Designing a minibinder against an XRE family transcriptional regulator

The target was an XRE family transcriptional regulator with a cupin sensor, from Actinomycetes.

Target sequence, possibly one domain of the protein: MTDTRADASLALRIGARLRALRTGQRLTLATLAGRAGISVSYLSAVEKGVNLPSLQVLAAVTEALGASIPAVLADEGSPHAVVGAVPSDGAGAATVSHPLLQLRNAVIRSVAGDTGDPPVEVAGRDLFLYVLSGRLVVHVDGQDHELRTGDAVDVSRPGLVSWSAAEDTISVWSSCPDQS

Starting binder sequence: MEFRFRYDDVRIYISSDEPDDDLESVLVSALVLMSGSSREEREEDVRLVKRLLREEFGIKDVEIEV

All structures and effects on binding were computed rather than measured, and may be mistaken.

1. The first candidate made the changes L33T/M34Y/V49W in the parent, the best design so far and here the starting binder. Binder L33 had rested against target I14, L52 and L55, while M34 touched target L55 and V49 only grazed it. By the model, this candidate was far less likely to bind, and it was dropped. No reliable pose emerged. A small polar threonine may have suited the hydrophobic patch poorly, or the new aromatic rings may have crowded it.

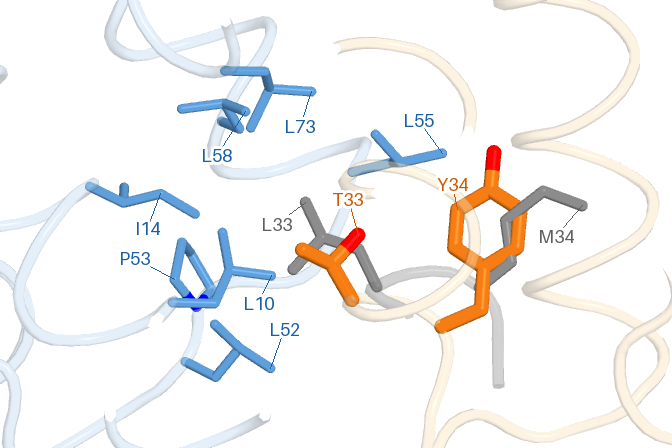
L33T/M34Y laid onto the parent's pose near target I14, L52 and L55, with old side chains gray, new ones orange and target residues blue. In every panel, a dashed line is a polar contact in that particular model; a bond that most other predictions lack is treated as absent in the text.

2. In S29K/E56Y, the binder's old serine had touched target L10 and L73, and its glutamate target P70. The pair was predicted to be helpful, and the candidate became the parent. K29 kept the serine's contacts and added a salt bridge to target D75 and a hydrogen bond to the backbone of L73, despite the target's positive R13 nearby. Y56 lay against target S68 and P70. Either the charge pairing or the ring's broader packing could explain the gain.

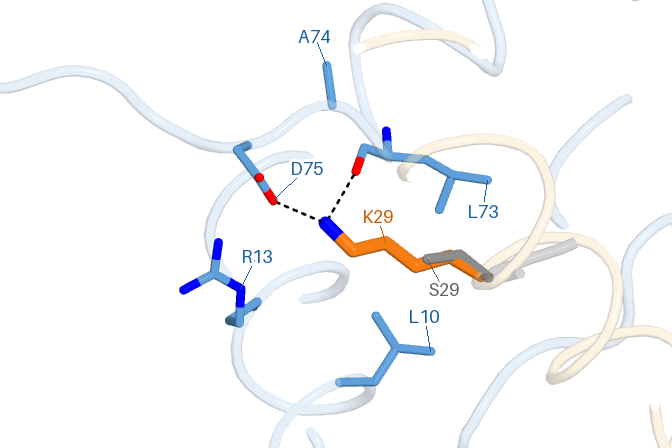
S29K near target L10, R13, L73 and D75, with the old binder laid onto the new pose.

3. L33M/L48V replaced two binder leucines: L33, against target I14, L52, L55 and L58, and L48, against target L55, Q56 and A59. The model rated this candidate less likely to bind, so the parent stayed. It could not be placed with confidence, leaving no contacts to show which change mattered.

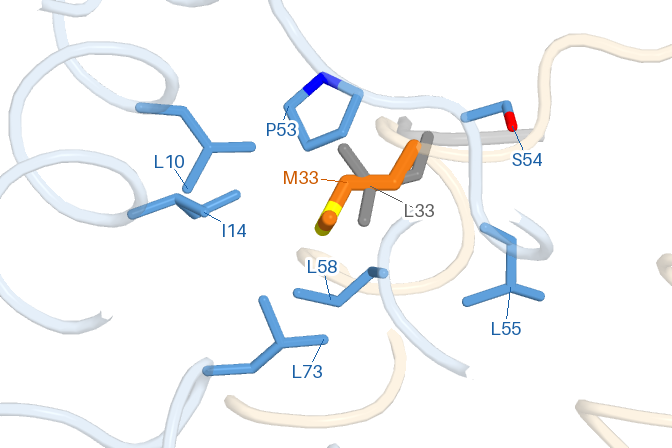
L33M laid onto the parent's pose among target I14, L55 and L58.

4. Next came E41H/Y56V, both in the binder's second helix. E41 had touched target Q56 and made a backbone hydrogen bond to it, while Y56 covered target S68 and P70. The changes were predicted to be very harmful and were discarded. The binding position became uncertain. Valine may have been too short to replace the ring over P70, though the histidine could also have contributed.

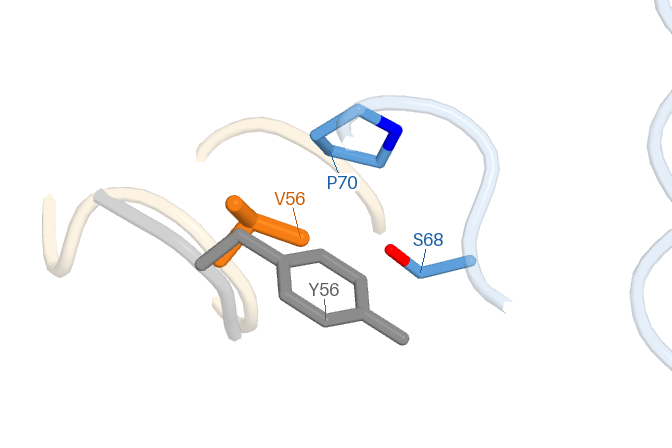
Y56V laid onto the parent's pose beside target S68 and P70.

5. K29R/Y56F altered the binder lysine paired with target D75 and the tyrosine on target S68 and P70. This was predicted to be harmless but no real help, and the parent was retained. R29 reproduced the lysine's contacts, salt bridge included, and F56 kept the tyrosine's while reaching target R104. A positive charge and an aromatic ring seemed to matter more than the exact residues supplying them.

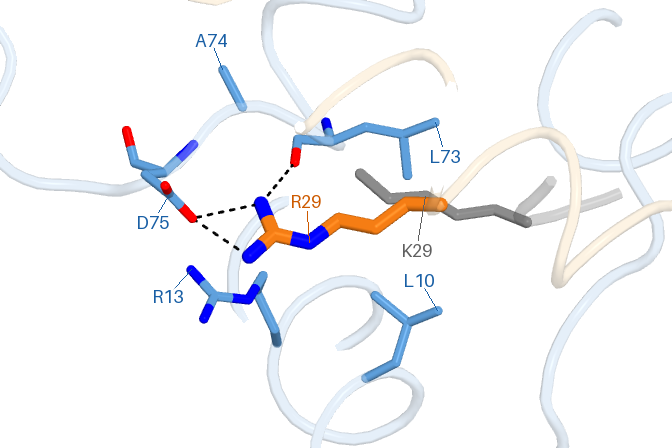
K29R beside target L10, R13, L73 and D75.

6. A30P/L52R changed both binder helices. A30 had only brushed target L55 and L73, and binder L52 had leaned on target I69. The candidate was much less likely to bind, by the model, and was set aside. It had no dependable pose. Proline lacks the backbone NH that a helix uses for hydrogen bonding, and arginine brought charge to a hydrophobic contact, so either was a plausible cause.

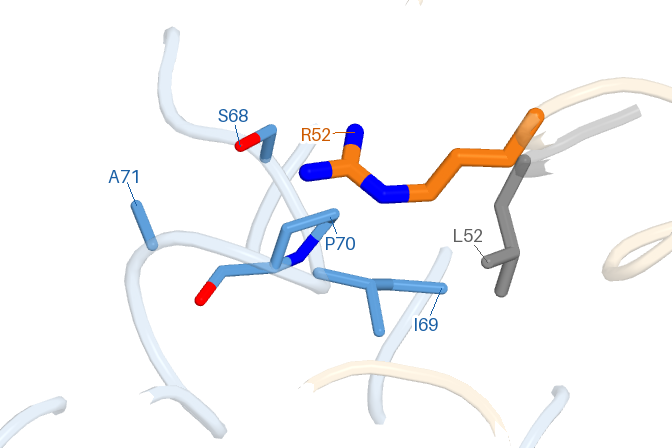
Binder L52R laid onto the parent's pose near target I69 and P70.

7. With L48V/Y56R, the binder gave up a leucine touching target L55, Q56 and A59 and a tyrosine touching target S68 and P70. The prediction was strongly harmful, and the parent stood. No convincing complex formed in the model. As in candidate 4, losing the ring at binder position 56 may have been costly, but its effect could not be separated from that of L48V.

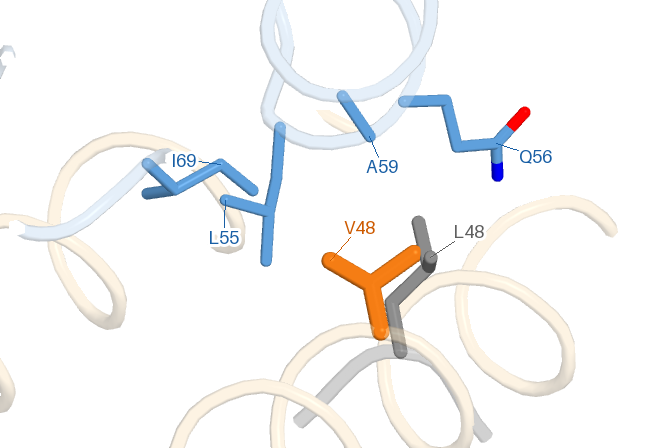
L48V near target L55, Q56, A59 and I69.

8. D22F/L33M lay in the binder's first helix, where D22 had no lasting target contact and L33 met target I14, L52, L55 and L58. By the model, this candidate was more likely to bind, and it became the parent. F22 packed against target P70, A74, P99 and L100, while M33 kept the leucine's partners and added target P53 and L73. Wider hydrophobic coverage probably helped. L33M had also been in candidate 3, a reminder that a rejected pair does not rule out each member.

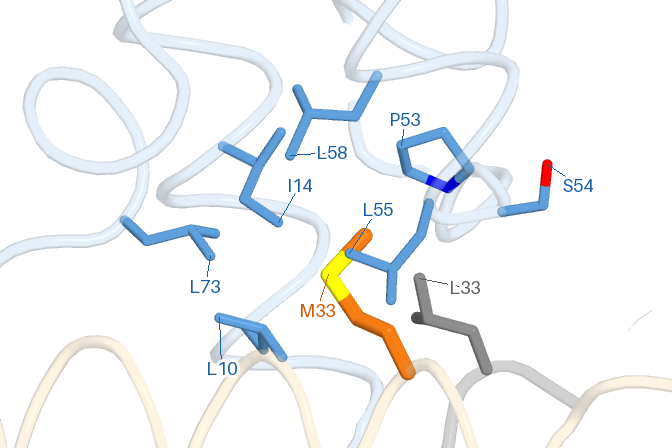
L33M among target I14, P53, L55, L58 and L73.

9. F22N/D45L/E55H changed three binder residues. F22 had covered target P70, A74, P99 and L100; D45 had touched target L55 and hydrogen-bonded to Q56; E55 had no regular target partner. Together the changes were predicted to be very harmful, and none was kept. The pose was unresolved. Likely costs were the loss of the ring's packing and a leucine side chain unable to hydrogen-bond.

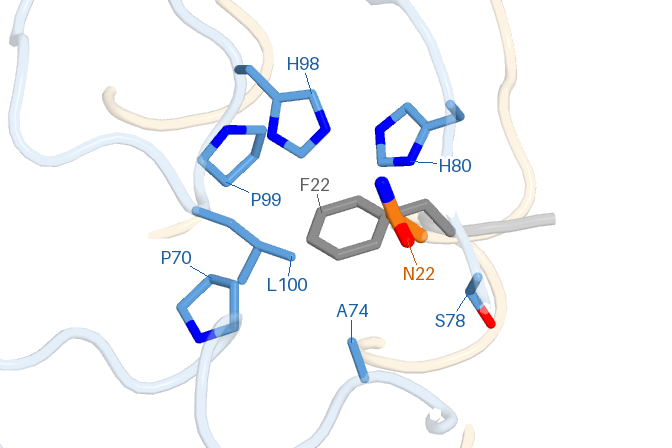
F22N laid onto the parent's pose near target P70, A74, P99 and L100.

10. Two binder glutamates were replaced in E24L/E44K. E24 had made no consistent contact with the target, and E44 had touched target Q56. The model found the candidate less likely to bind, and it was not adopted. L24 stayed out of the interface, while K44 still touched Q56 and made a backbone hydrogen bond to it. These contacts did not explain the decline.

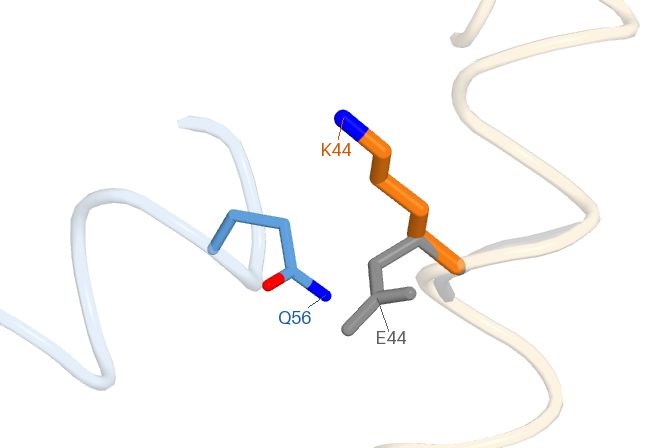
E44K beside target Q56, with the old binder laid onto the new pose.

11. F22S/M33I exchanged the binder's ring on target P70, A74, P99 and L100 and its methionine on target I14, L52, P53, L55, L58 and L73. The pair was predicted to be harmful, leaving the parent in place. S22 only grazed target P99, and I33 reached just target L52, S54 and L55. Thinner packing was the likely reason, since serine is small and branched isoleucine lacks methionine's reach.

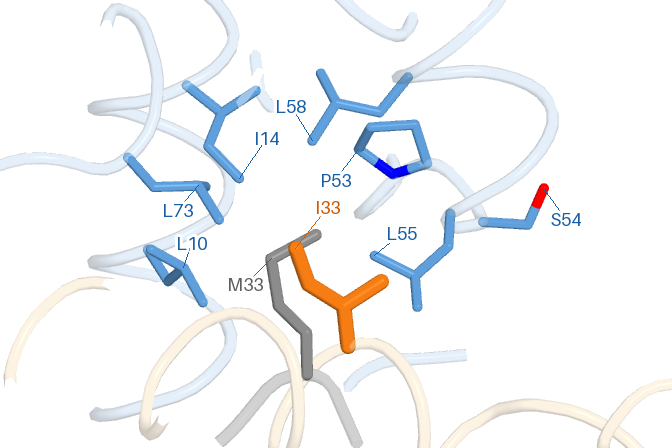
M33I among target I14, S54, L55, L58 and L73.

12. Before V26A/L52P, binder V26 had sat against target P70 and A74, and binder L52 against target I69 and P70. Binding was far less likely, by the model, and both changes were dropped. No trustworthy pose was found. Alanine may have left a gap beside P70, and proline may have distorted the second helix.

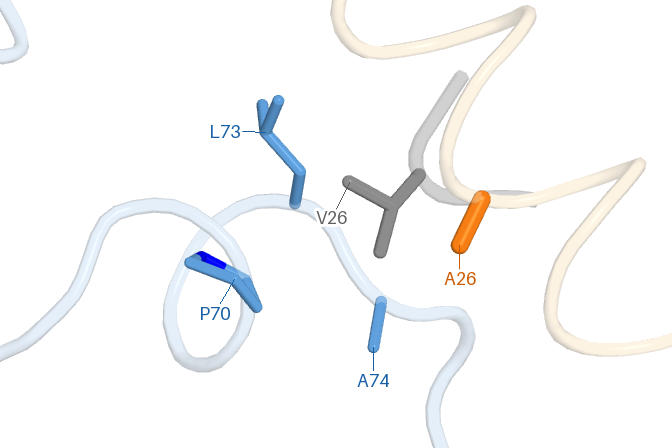
V26A laid onto the parent's pose near target P70, L73 and A74.

13. M34F/L48G involved two binder residues resting on target L55, with L48 also touching target A59. The combination was predicted to be severely harmful and went no further. The model settled on no clear pose. Glycine removes the side chain and favors helices poorly, which may have loosened the second helix, although crowding by F34 was also possible.

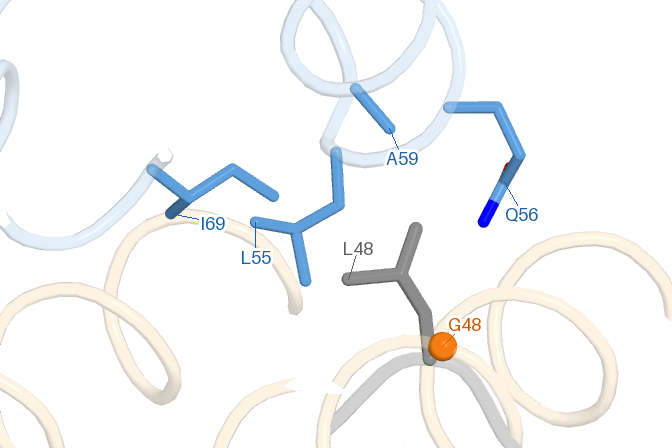
L48G laid onto the parent's pose near target L55, Q56, A59 and I69.

14. In A30M/E44K, the binder's alanine had scarcely reached target L55 and L73, and its glutamate had touched target Q56. These changes were predicted to be helpful, giving a new parent. M30 packed against target L55 and K44 stayed on Q56. Elsewhere, binder S25 gained a hydrogen bond to target D75, while binder M33 and L52 lost touch with target L73 and P70, respectively. Filling the space beside L55 was a plausible benefit, though A30M was never tested alone.

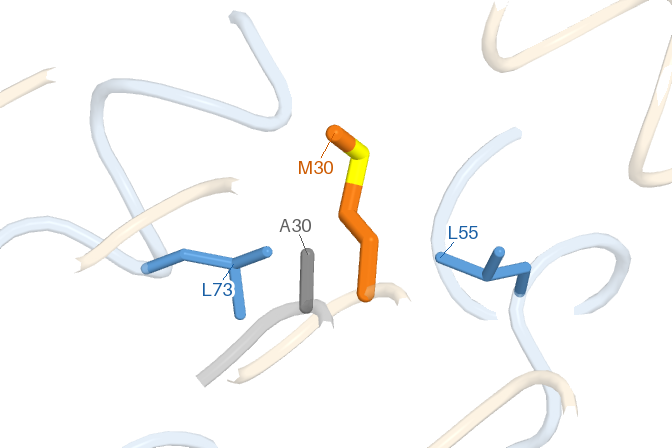
A30M beside target L55 and L73.

15. V26I/K29Q altered the binder valine on target P70 and L73 and the lysine that formed a salt bridge with target D75. The candidate was less likely to bind, by the model, so the parent remained. I26 kept the valine's partners. Q29 still met target L10 and L73 and hydrogen-bonded to R13, but the salt bridge was gone, as was binder S25's hydrogen bond to D75. Relieving repulsion from R13 may not have repaid those losses.

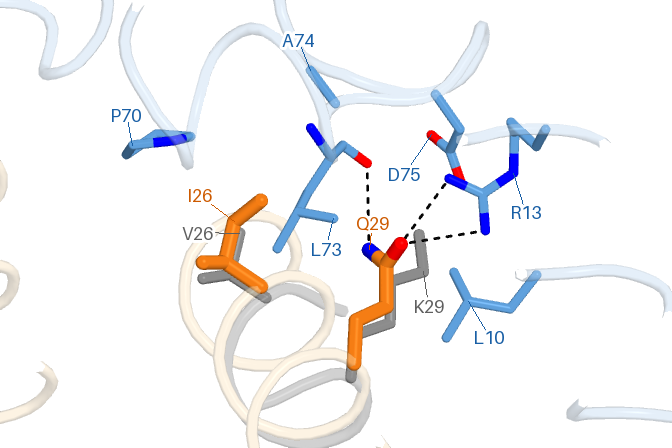
V26I/K29Q near target L10, R13, P70, L73 and D75.

16. D8K/G36H/L52V spanned a binder loop and both helices. D8 had brushed target M1, G36 had no stable target contact, and binder L52 had touched target I69. The model judged this candidate more likely to bind, and it became the parent. K8 formed a salt bridge with target D3, H36 packed against and hydrogen-bonded to target D7, and V52 touched target I69 and P70. Engaging the acidic residues near the target's N-terminus probably helped, though no change was isolated.

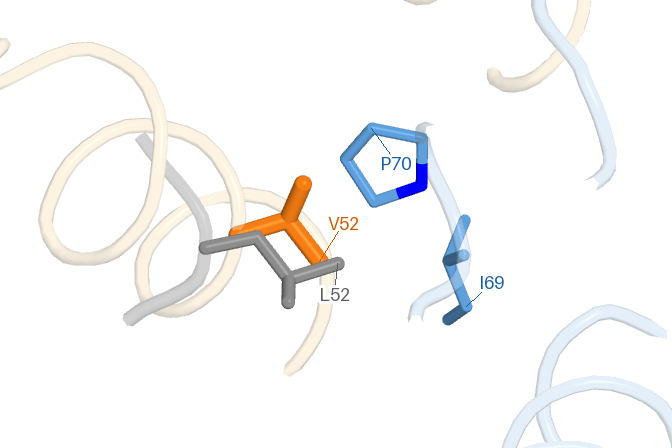
Binder L52V beside target I69 and P70.

17. L48V/Y56H replaced the binder leucine on target L55, A59 and I69 and the tyrosine on target S68, P70 and R104. The changes were predicted to be harmless, with no clear gain, and were not carried forward. V48 held on to target L55 and A59, and H56 to target P70 and R104. Histidine's flat ring apparently stood in for tyrosine's. Valine was tolerated here, so it need not have caused the declines in candidates 3 and 7.

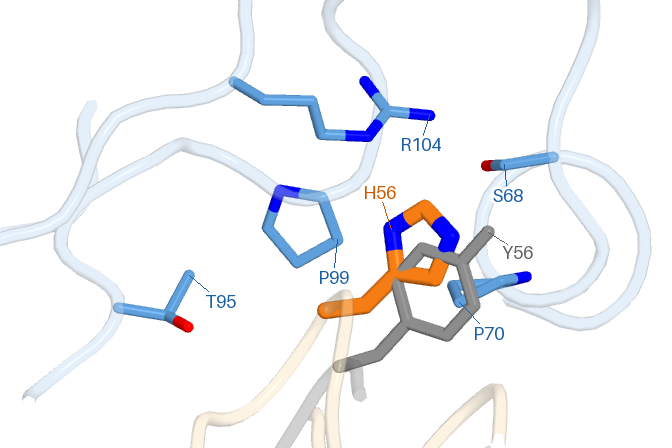
Y56H near target S68, P70 and R104.

18. In K29Q/F57Y, the binder's lysine had paired with target D75, and its phenylalanine had rested on target P70 and P99. The pair was predicted to be harmful, and the parent was kept. Q29 again traded the salt bridge for a hydrogen bond to target R13, while Y57 touched only target P99. The echo of candidate 15 suggested that the charge mattered, but lost packing on P70 could also have contributed.

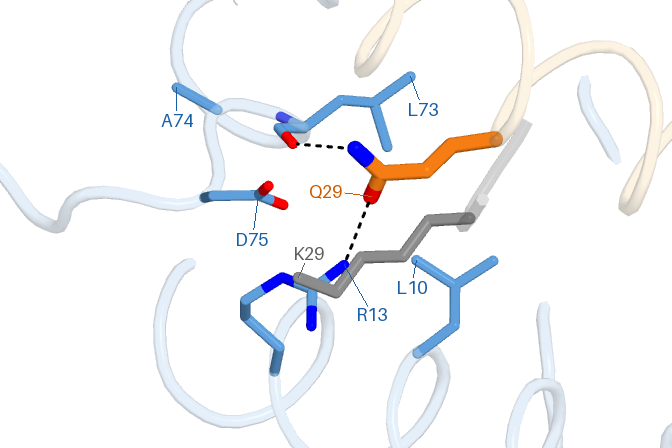
K29Q beside target L10, R13, L73 and D75.

The best design overall was candidate 16, which carried D8K/D22F/S29K/A30M/L33M/G36H/E44K/L52V/E56Y. By the model, it was far more likely to bind than the starting binder, and its interface was predicted with confidence.

Final binder sequence: MEFRFRYKDVRIYISSDEPDDFLESVLVKMLVMMSHSSREEREKDVRLVKRVLREYFGIKDVEIEV

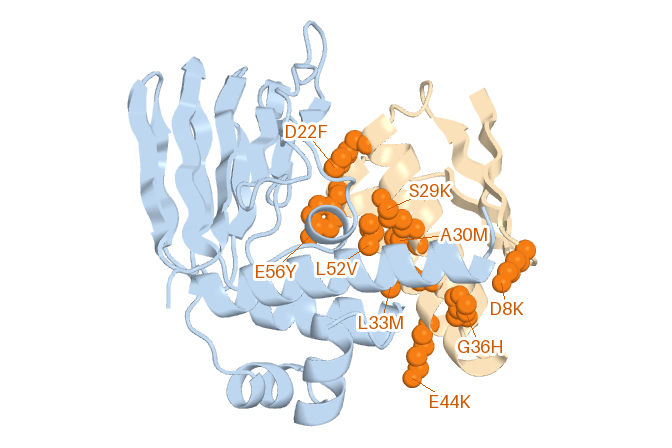
The final complex, with the target pale blue, the binder pale orange and side chains that differ from the start shown as orange spheres.

The predictions favored two binder helices presenting a broad hydrophobic face. Methionines at binder positions 30, 33 and 34 and leucine or valine at 48 surrounded target L55, with M33 extending to target I14 and L58. Around target P70 and P99, the favored binder residues were phenylalanine at 22 and 57, aliphatic side chains at 26 and 52, and a ring at 56, whether tyrosine, phenylalanine or histidine.

Among polar contacts, the predictions favored lysine or arginine at binder position 29, facing target D75. The best design also matched binder K8 with target D3, H36 with target D7, and D45 with target Q56. The changes to avoid, each seen only in combination with others, were proline or glycine introduced into the helices, small polar residues at 22, threonine or isoleucine at 33, neutral glutamine at 29, and loss of the ring at 56.